Biochemist: The target is a Pseudomonas type II toxin-antitoxin system CcdA family antitoxin: MPVAYDSNAPKRDVIFTVNSDLLEQAAASGIDLSATLEKALFDALVLQQCEKWLEENRDVREAALRLWGDQARTIQWLTKPVRALNGKRPVNADTQDVLDFIGRLENGYCA

The starting binder is an antibody Fv: VH: EVKLLESGGGLVKPGGSLKLSCTASGIFSNVTMMSWVRQIPEKRLEWVASINDDGQEYYPDSVAGRFTISRDNVRNILYLQMSSLRSEDTALYYCARGRFILYWGQGTLVTVSS VL: DIVMTQAAFSNPVTLGTSASISCRSTKSLLDSDGIDLLYWYLQKPGQSPQLLIYQGFDLASGVPNRFSSSGSGTDFTLRISRVEAEDVGVYYCAQQHREPFTFGGGTKLEIK

Computed backbone of the complex, before any changes:
């Protein structure tokens, strides 16, 4: 399962030290620091979960890396719904179904 | 990182022959379908040939009997042997992985002219 | 042979607005599993084609989600929300339902 969180959970104040030049440029650009941090935390958690999942499912890892060329593209693909997998994200689908799908996509024919 | 690199294009007279090569690097292997697709200058893309991991070859009628696709799985090289070339074969020829739907090379230009 | 038809030009668009590109086939592209065997490619100036959308609707990895596709069977539309300068190029649809595999003639996206 991809990481999920309650987007309505109460927010907490936190304190960080940040490069002052970067902070001033972000503020001048109107960047919402809290939203940016929350998205970065979520993305980091999803990345860690997908990396762990790939290590636990090495046959899918090998096939998906051959398909997409690198791990970043593979992880991006793992988390998006795919119509041929009945709308499931590959990380949530049966691994044999994922392998069969990759094979059909690469060869264009059902074996 | 994935790279497909075509070579072997050039100027040839009608009726002549030319052999194109495509090398694959990175994590790609020749265990999947490979294809040649050509682009007629400024216009159309046209599928030219495919070969699967079992060595089965596929061609449209426009090139059947004149072109032969082959692969060297040890060296990761895809070939296209073209013979009986015609002016309408003038095109930029791309190597493609996964029946041209996934990755494309940069292309090699073939010009057939008197 | 299945003929894939596209208009040669889209209406010019302003950066940040949406664009739509149509593709029509002479035969249905649905396979026996209900999957449209239609593909979208972008060829940027001076580059080889790159895959945007596979099997009718699914984004290739690395493609931003401002690209989307709709339609089915014989009529398909590629939509680009918030067009950016790097979206300039020629968009091709292609079918793999039946040999010979065929491409549309391409639609050039132009910025005002």
């Amino acid at each position: 399962m991809p990481v999920a969180y309650d987007s309505n959970a109460p927010k907490r104040d936190v304190i960080f030290t940040v490069n002052s030049d970067l902070l001033e440029q972000a503020a001048a650009s109107g960047i919402d620091l809290s939203a940016t941090l929350e998205k970065a935390l979520f993305d980091a958690l999803v990345l860690q979960q997908c990396e762990k999942w790939l290590e636990e499912n090495r046959d899918v890892r090998e096939a998906a890396l051959r398909l997409w060329g690198d791990q970043a593209r593979t992880i991006q693909w793992l988390t998006k719904p795919v119509r041929a997998l009945n709308g499931k994200r590959p990380v949530n689908a049966d691994t044999q179904d994922v392998l069969d799908f990759i094979g059909r996509l690469e060869n264009g024919y059902c074996a | 990182e994935v790279k497909l690199l075509e070579s072997g294009g050039g100027l040839v007279k009608p009726g002549g022959s030319l052999k194109l090569s495509c090398t694959a690097s990175g994590i790609f292997s020749n265990v999947t379908m490979m294809s040649w697709v050509r682009q007629i200058p400024e216009k159309r893309l046209e599928w030219v040939a495919s070969i699967n991991d079992d060595g089965q070859e596929y061609y449209p009628d426009s090139v059947a009997g004149r072109f032969t696709i082959s692969r060297d799985n040890v060296r990761n090289i895809l070939y296209l042997q073209m013979s009986s070339l015609r002016s309408e074969d003038t095109a930029l020829y791309y190597c493609a992985r996964g029946r041209f739907i996934l990755y494309w090379g940069q292309g090699t230009l073939v010009t057939v002219s008197s | 042979d299945i003929v894939m038809t596209q208009a040669a030009f889209s209406n010019p668009v302003t950066l940040g607005t949406s664009a739509s590109i149509s593709c029509r086939s002479t035969k249905s592209l649905l396979d026996s599993d209900g999957i449209d065997l239609l593909y979208w490619y972008l060829q940027k100036p001076g580059q080889s084609p790159q895959l945007l959308i596979y099997q009718g609707f699914d984004l290739a990895s690395g493609v931003p989600n401002r690209f989307s596709s709709s339609g089915s069977g014989t009529d398909f539309t590629l939509r680009i929300s918030r067009v950016e300068a790097e979206d300039v190029g020629v968009y091709y649809c292609a079918q793999q339902h039946r040999e010979p595999f065929t491409f549309g003639g391409g639609t050039k996206l132009e910025i005002k």

Where do they meet?

Structural biologist: VH lies against target residues R66 to G69 and L105 to Y109. VL covers the target's hydrophobic W68, W77, F101 and L105, and its V82 to A84 loop. Numbering is sequential along each chain, and residues without a VH or VL label are the target's. All structures and effects of sequence changes here are computed, not measured.

Biochemist: Is the first step, VH M33→I/R97→M/R99→E/L102→M, good or bad news for binding?

Structural biologist: Bad: predicted binding suffers greatly. In the parent, our best design so far, VH R97 forms a salt bridge with E106 and VH R99 hydrogen-bonds to the backbone of N107 and G108. VH M33 rests on N107, and VH L102 on L67. The variant cannot be placed reliably. Losing positive charge near E106 may hurt, but no single change can be blamed.

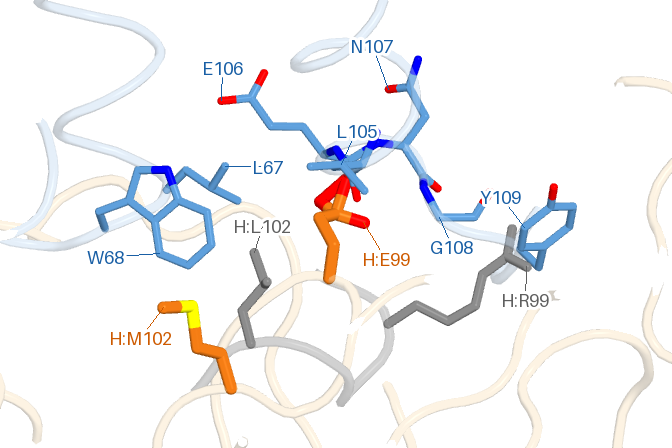
VH R99→E/L102→M near L67 and L105 to Y109, with old side chains gray, new ones orange and target residues blue. Each close-up shows one of several predicted models, with close polar atoms joined by dashes; a bond that most other predictions lack is treated as absent in the text.

Biochemist: Does the variant with only VH M33→L hold on more tightly?

Structural biologist: Seemingly not; its predicted grip stays similar, so the parent stays. Leucine lies against N107 as methionine does, and the hydrogen bond to N107 uses the binder's backbone, which either residue supplies.

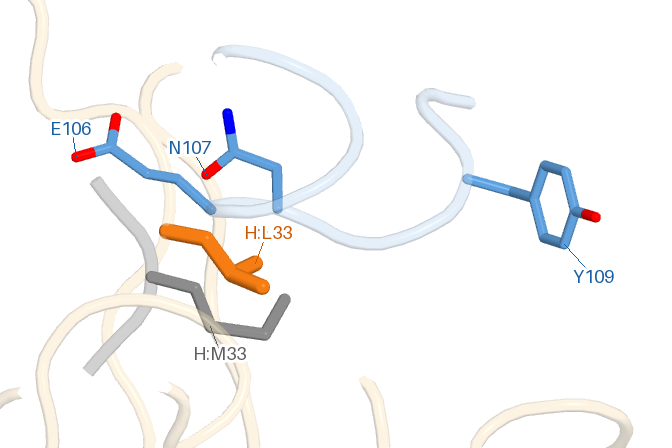
VH M33→L with target E106, N107 and Y109.

Biochemist: Should I expect VL Y54→W to leave binding intact, or change it?

Structural biologist: Expect a change for the worse. This framework tyrosine nestles against W68, F101 and L105 and hydrogen-bonds to W77. Tryptophan keeps only F101 and L105, and hydrogen bonds to N107 and R83 disappear elsewhere. Tyrosine's size and hydroxyl probably suit this patch better.

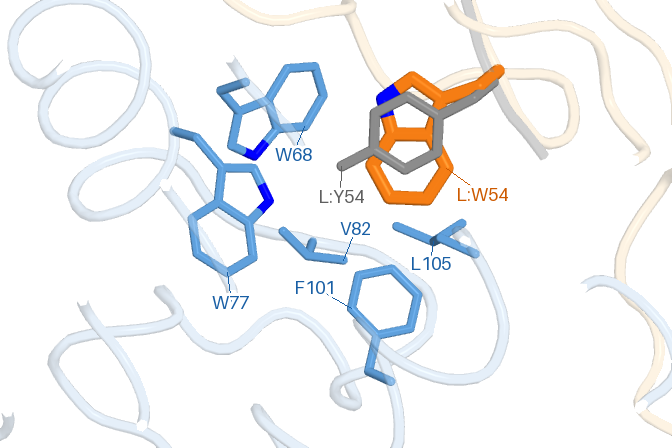
VL Y54→W with target W68, W77, F101 and L105.

Biochemist: With VH S29→G/R97→I and VL D58→L/E99→Y, would you call the result a stronger or weaker binder?

Structural biologist: Much weaker, by prediction, with no dependable pose. VH S29 only grazes R66 in the parent, but VH R97 pairs with E106, VL D58 hydrogen-bonds to the R83 backbone, and VL E99 to Y109. Isoleucine and leucine side chains cannot make such polar links, which may explain the loss.

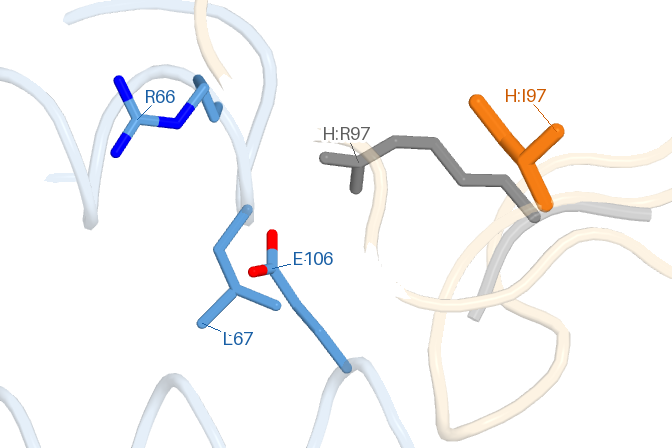
VH R97→I laid onto the parent's pose, with target R66, L67 and E106.

Biochemist: What's the news for binding with VL D31→N?

Structural biologist: Good: predicted binding rises, and this becomes the parent. The CDR-L1 aspartate has no lasting target contact, while asparagine brushes Y109. VL L37 also settles against Y109, though VL I35 leaves R83. Removing the charge may let the loop approach the aromatic ring, but the direct contact is too faint to explain much.

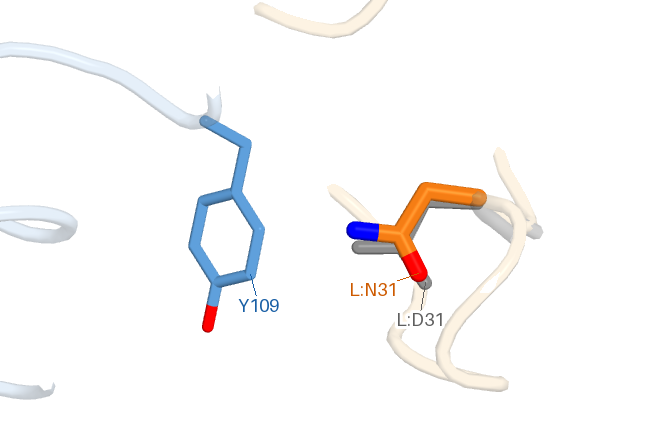
VL D31→N with target Y109.

Biochemist: Does the VH G98→N variant grip the target more tightly?

Structural biologist: Apparently not; the modelled grip is similar, and the change is not kept. Glycine here in CDR-H3 skims L105 and E106, and asparagine adds only a light touch on L67. Gains elsewhere, including VH N30 against R66 and VH D53 against N107, may offset VH R97 letting go of R66.

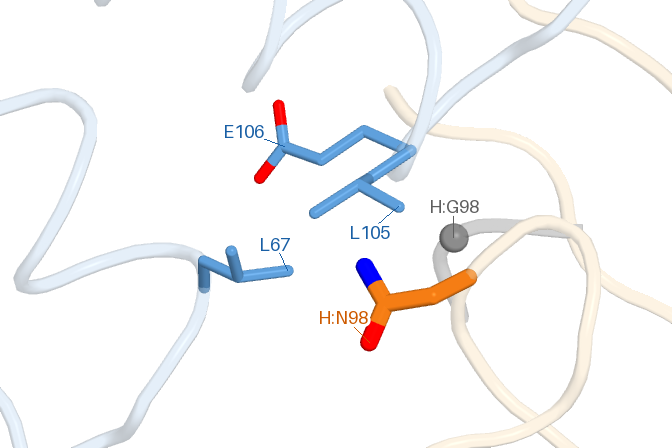
VH G98→N with target L67, L105 and E106.

Biochemist: Would VH R97→Y leave binding intact, or change it?

Structural biologist: Change it for the worse, the prediction says. Tyrosine touches and hydrogen-bonds to E106, but gives up the salt bridge and the contacts with R66. VH R99 also loses its bond to the N107 backbone. A neutral hydrogen bond seems a poor substitute for the charge pair.

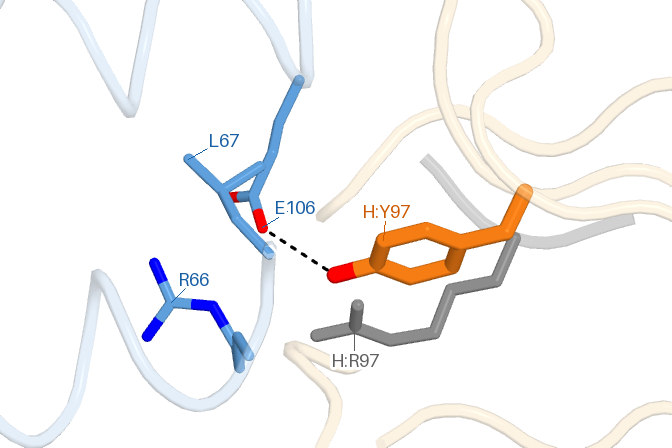
VH R97→Y with target R66, L67 and E106.

Biochemist: Stronger or weaker with VH I27→Q/Y103→N and VL N31→H/Y54→A?

Structural biologist: Far weaker in the prediction, which settles on no clear arrangement. In the parent, VH I27 leans on R66, VH Y103 bonds to the backbone of W68 and G69, and VL N31 brushes Y109. Removing the VL Y54 ring probably leaves a hole beside W68, F101 and L105, though any of the changes could contribute.

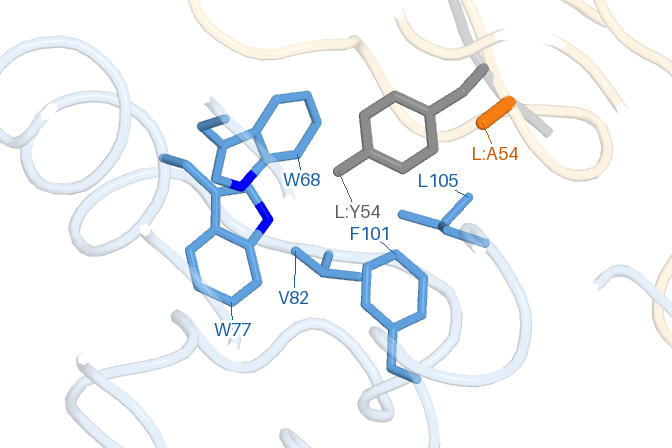
VL Y54→A with target W68, W77, F101 and L105.

Biochemist: Frankly, is VH R99→L/Y103→R with VL F57→M/S61→D good news or bad?

Structural biologist: Bad: predicted binding falls sharply. The parent's VH R99 and VH Y103 both hydrogen-bond to target backbone, and VL F57 rests on R83. VL S61 fits against W68 and R73, bonding to Q76 and the R73 backbone. Aspartate might fit that snug spot poorly, but without a trustworthy pose the cause stays open.

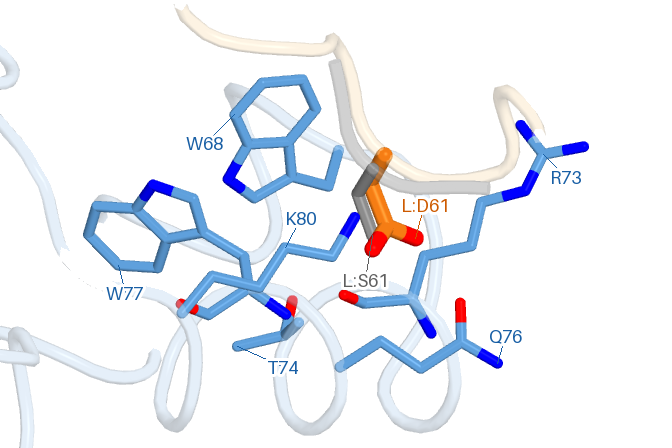
VL S61→D with target W68, R73 and Q76.

Biochemist: Does VH G98→N/F100→I/L102→N with VL D33→H hold on more tightly?

Structural biologist: Seemingly yes, as modelled, and all four changes carry forward. VH F100 has no steady contact, whereas VH I100 sits against L105 and bonds to it backbone to backbone. VH N102 trades packing against L67 and W68 for a hydrogen bond to the L67 backbone, and VH N98 now presses on E106. VL H33 loses the aspartate's faint touch on Y109.

VH N30 also gains bonds to R66 and E106, while VH R97 parts from the like-charged R66. CDR-H3 appears to seat better. Since VH G98→N alone is neutral, the gain probably needs some of its companions.

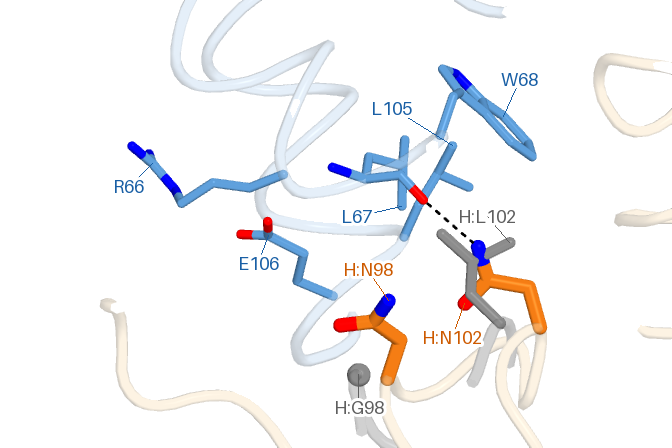
VH G98→N/L102→N with target R66, L67, W68, L105 and E106.

Biochemist: Should I expect VH T32→S/N98→F with VL N31→D/E99→L to preserve binding or alter it?

Structural biologist: Expect it to get much worse. VH S32 keeps threonine's contact with E106, but VH F98 only skims the glutamate that asparagine presses on, and VH N30 loses its bonds to R66 and E106. VL D31 grazes Y109, and VL position 99 has no steady contact either way. The bulky ring may unseat CDR-H3, though undoing the earlier VL D31→N could also cost.

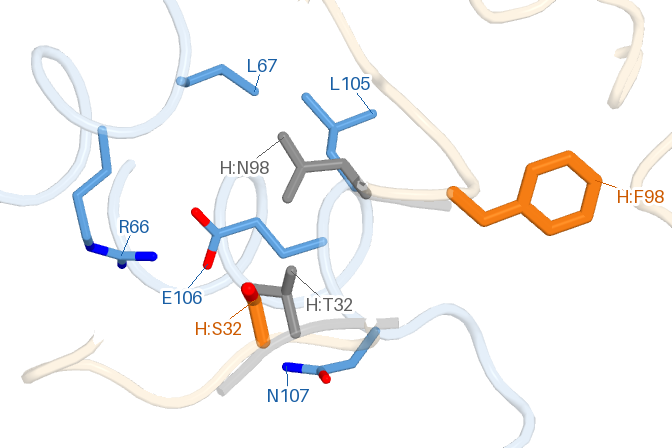
VH T32→S/N98→F with target R66, L105, E106 and N107.

Biochemist: Would VH R99→A make a stronger or weaker binder?

Structural biologist: Weaker, as computed. Arginine lies along N107 and G108 while its backbone pairs with that of L105 and E106. Alanine merely touches E106. It has the same backbone groups yet loses those bonds, so the long side chain probably helps hold the loop in position.

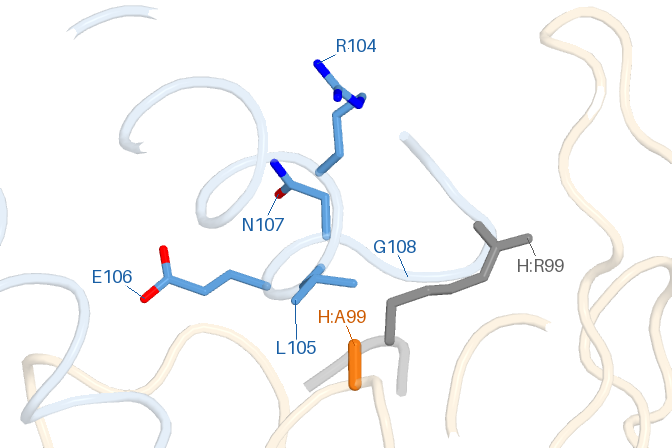
VH R99→A with target R104 to G108.

Biochemist: Is VL D58→L on its own good or bad news?

Structural biologist: Bad: predicted binding drops steeply, and no reliable pose remains. This CDR-L2 aspartate sits against V82 and hydrogen-bonds to the R83 backbone. Leucine has a similar shape but cannot accept that bond, suggesting a polar anchor matters here. This change could by itself account for the fourth step's result.

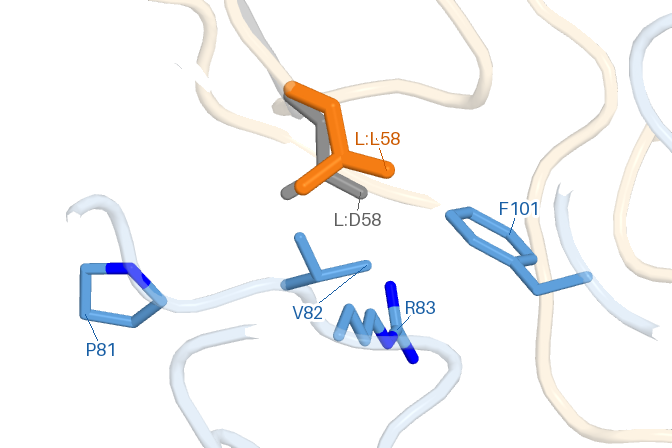
VL D58→L laid onto the parent's pose, with target P81, V82 and R83.

Biochemist: Is the hold any tighter with VH F28→Y/R99→S and VL Y54→L/F57→Q?

Structural biologist: Seemingly not; the predicted grip loosens and the pose shifts. VH Y28 reaches E62 and L65, where phenylalanine only grazes R66, and VL Q57 adds a hydrogen bond to the existing R83 contact. VH S99 bonds to the L105 and E106 backbone but leaves N107 and G108. VL L54 keeps only L105 of tyrosine's partners. The new bonds apparently cannot repay the lost packing.

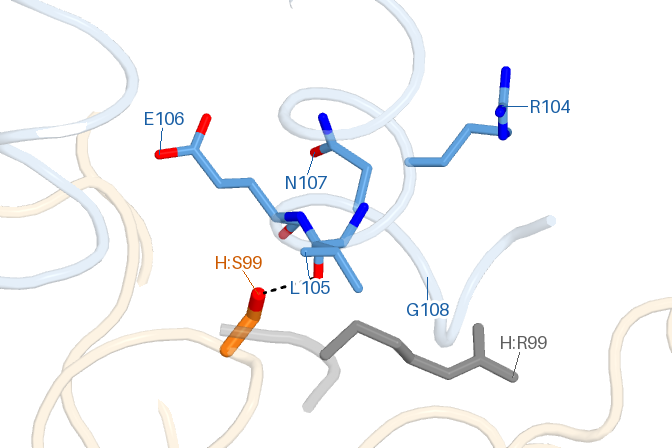
VH R99→S with target R104 to G108.

Biochemist: Should VL I35→E/F57→Y/Q96→N/H97→R leave binding intact, or change it?

Structural biologist: Change it for the better, by prediction, and the set is kept. VL E35 retains isoleucine's contact with A84, reaches F101 and forms a salt bridge with R104. VL Y57 rests on R83 as phenylalanine does. In CDR-L3, VL N96 stays out of contact and VL R97 newly brushes A111. Elsewhere, VH R99 gains bonds to the G108 and Y109 backbone. The salt bridge is a plausible cause, but it is not isolated.

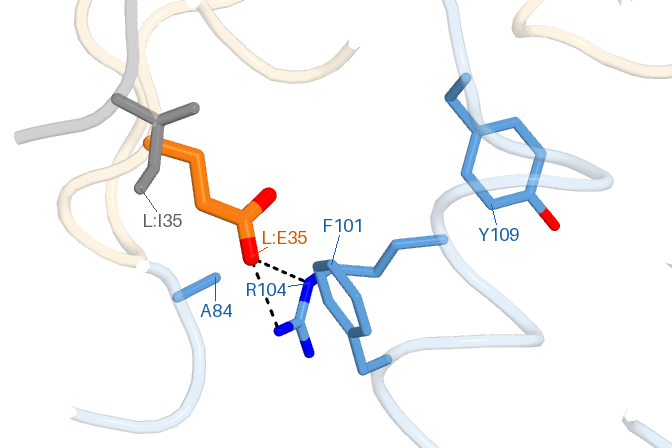
VL I35→E with target A84, F101, R104 and Y109.

Biochemist: Which design comes out best overall?

Structural biologist: That one, with a confidently modelled interface and predicted binding far better than the start. It carries VH G98→N/F100→I/L102→N and VL D31→N/D33→H/I35→E/F57→Y/Q96→N/H97→R: VH: EVKLLESGGGLVKPGGSLKLSCTASGIFSNVTMMSWVRQIPEKRLEWVASINDDGQEYYPDSVAGRFTISRDNVRNILYLQMSSLRSEDTALYYCARNRIINYWGQGTLVTVSS VL: DIVMTQAAFSNPVTLGTSASISCRSTKSLLNSHGEDLLYWYLQKPGQSPQLLIYQGYDLASGVPNRFSSSGSGTDFTLRISRVEAEDVGVYYCAQNRREPFTFGGGTKLEIK

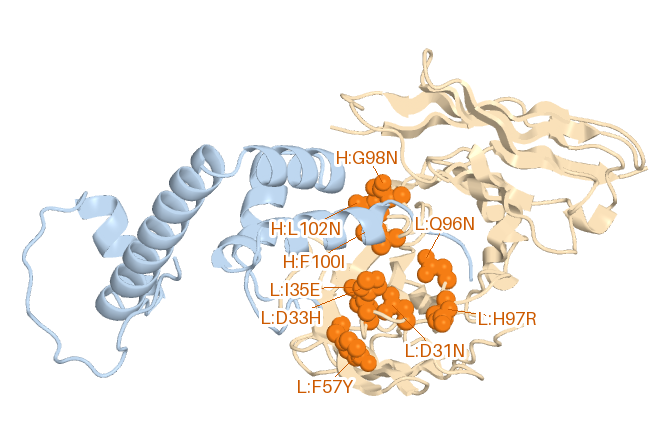
The final complex, with the target pale blue, the binder pale orange and side chains that differ from the start as orange spheres.

Biochemist: So what does this target want from a binder?

Structural biologist: From single changes, the predictions favor tyrosine at VL 54 against the W68, W77, F101 and L105 patch, and aspartate at VL 58 for the R83 backbone. They also favor arginine at VH 97 near E106, arginine at VH 99 along N107 and G108, and asparagine over aspartate at VL 31. VH 33 accepts leucine or methionine.

Less certainly, because the changes come in groups, they favor glutamate at VL 35 facing R104, isoleucine at VH 100 against L105, and asparagines at VH 98 and VH 102. The best designs also retain VH Y103 for backbone hydrogen bonds, the small VL S61 and an aromatic ring at VL 57. The predictions argue against swapping polar anchors for hydrophobic side chains, resizing VL Y54, shortening VH R99 and, possibly, putting a bulky ring at VH 98.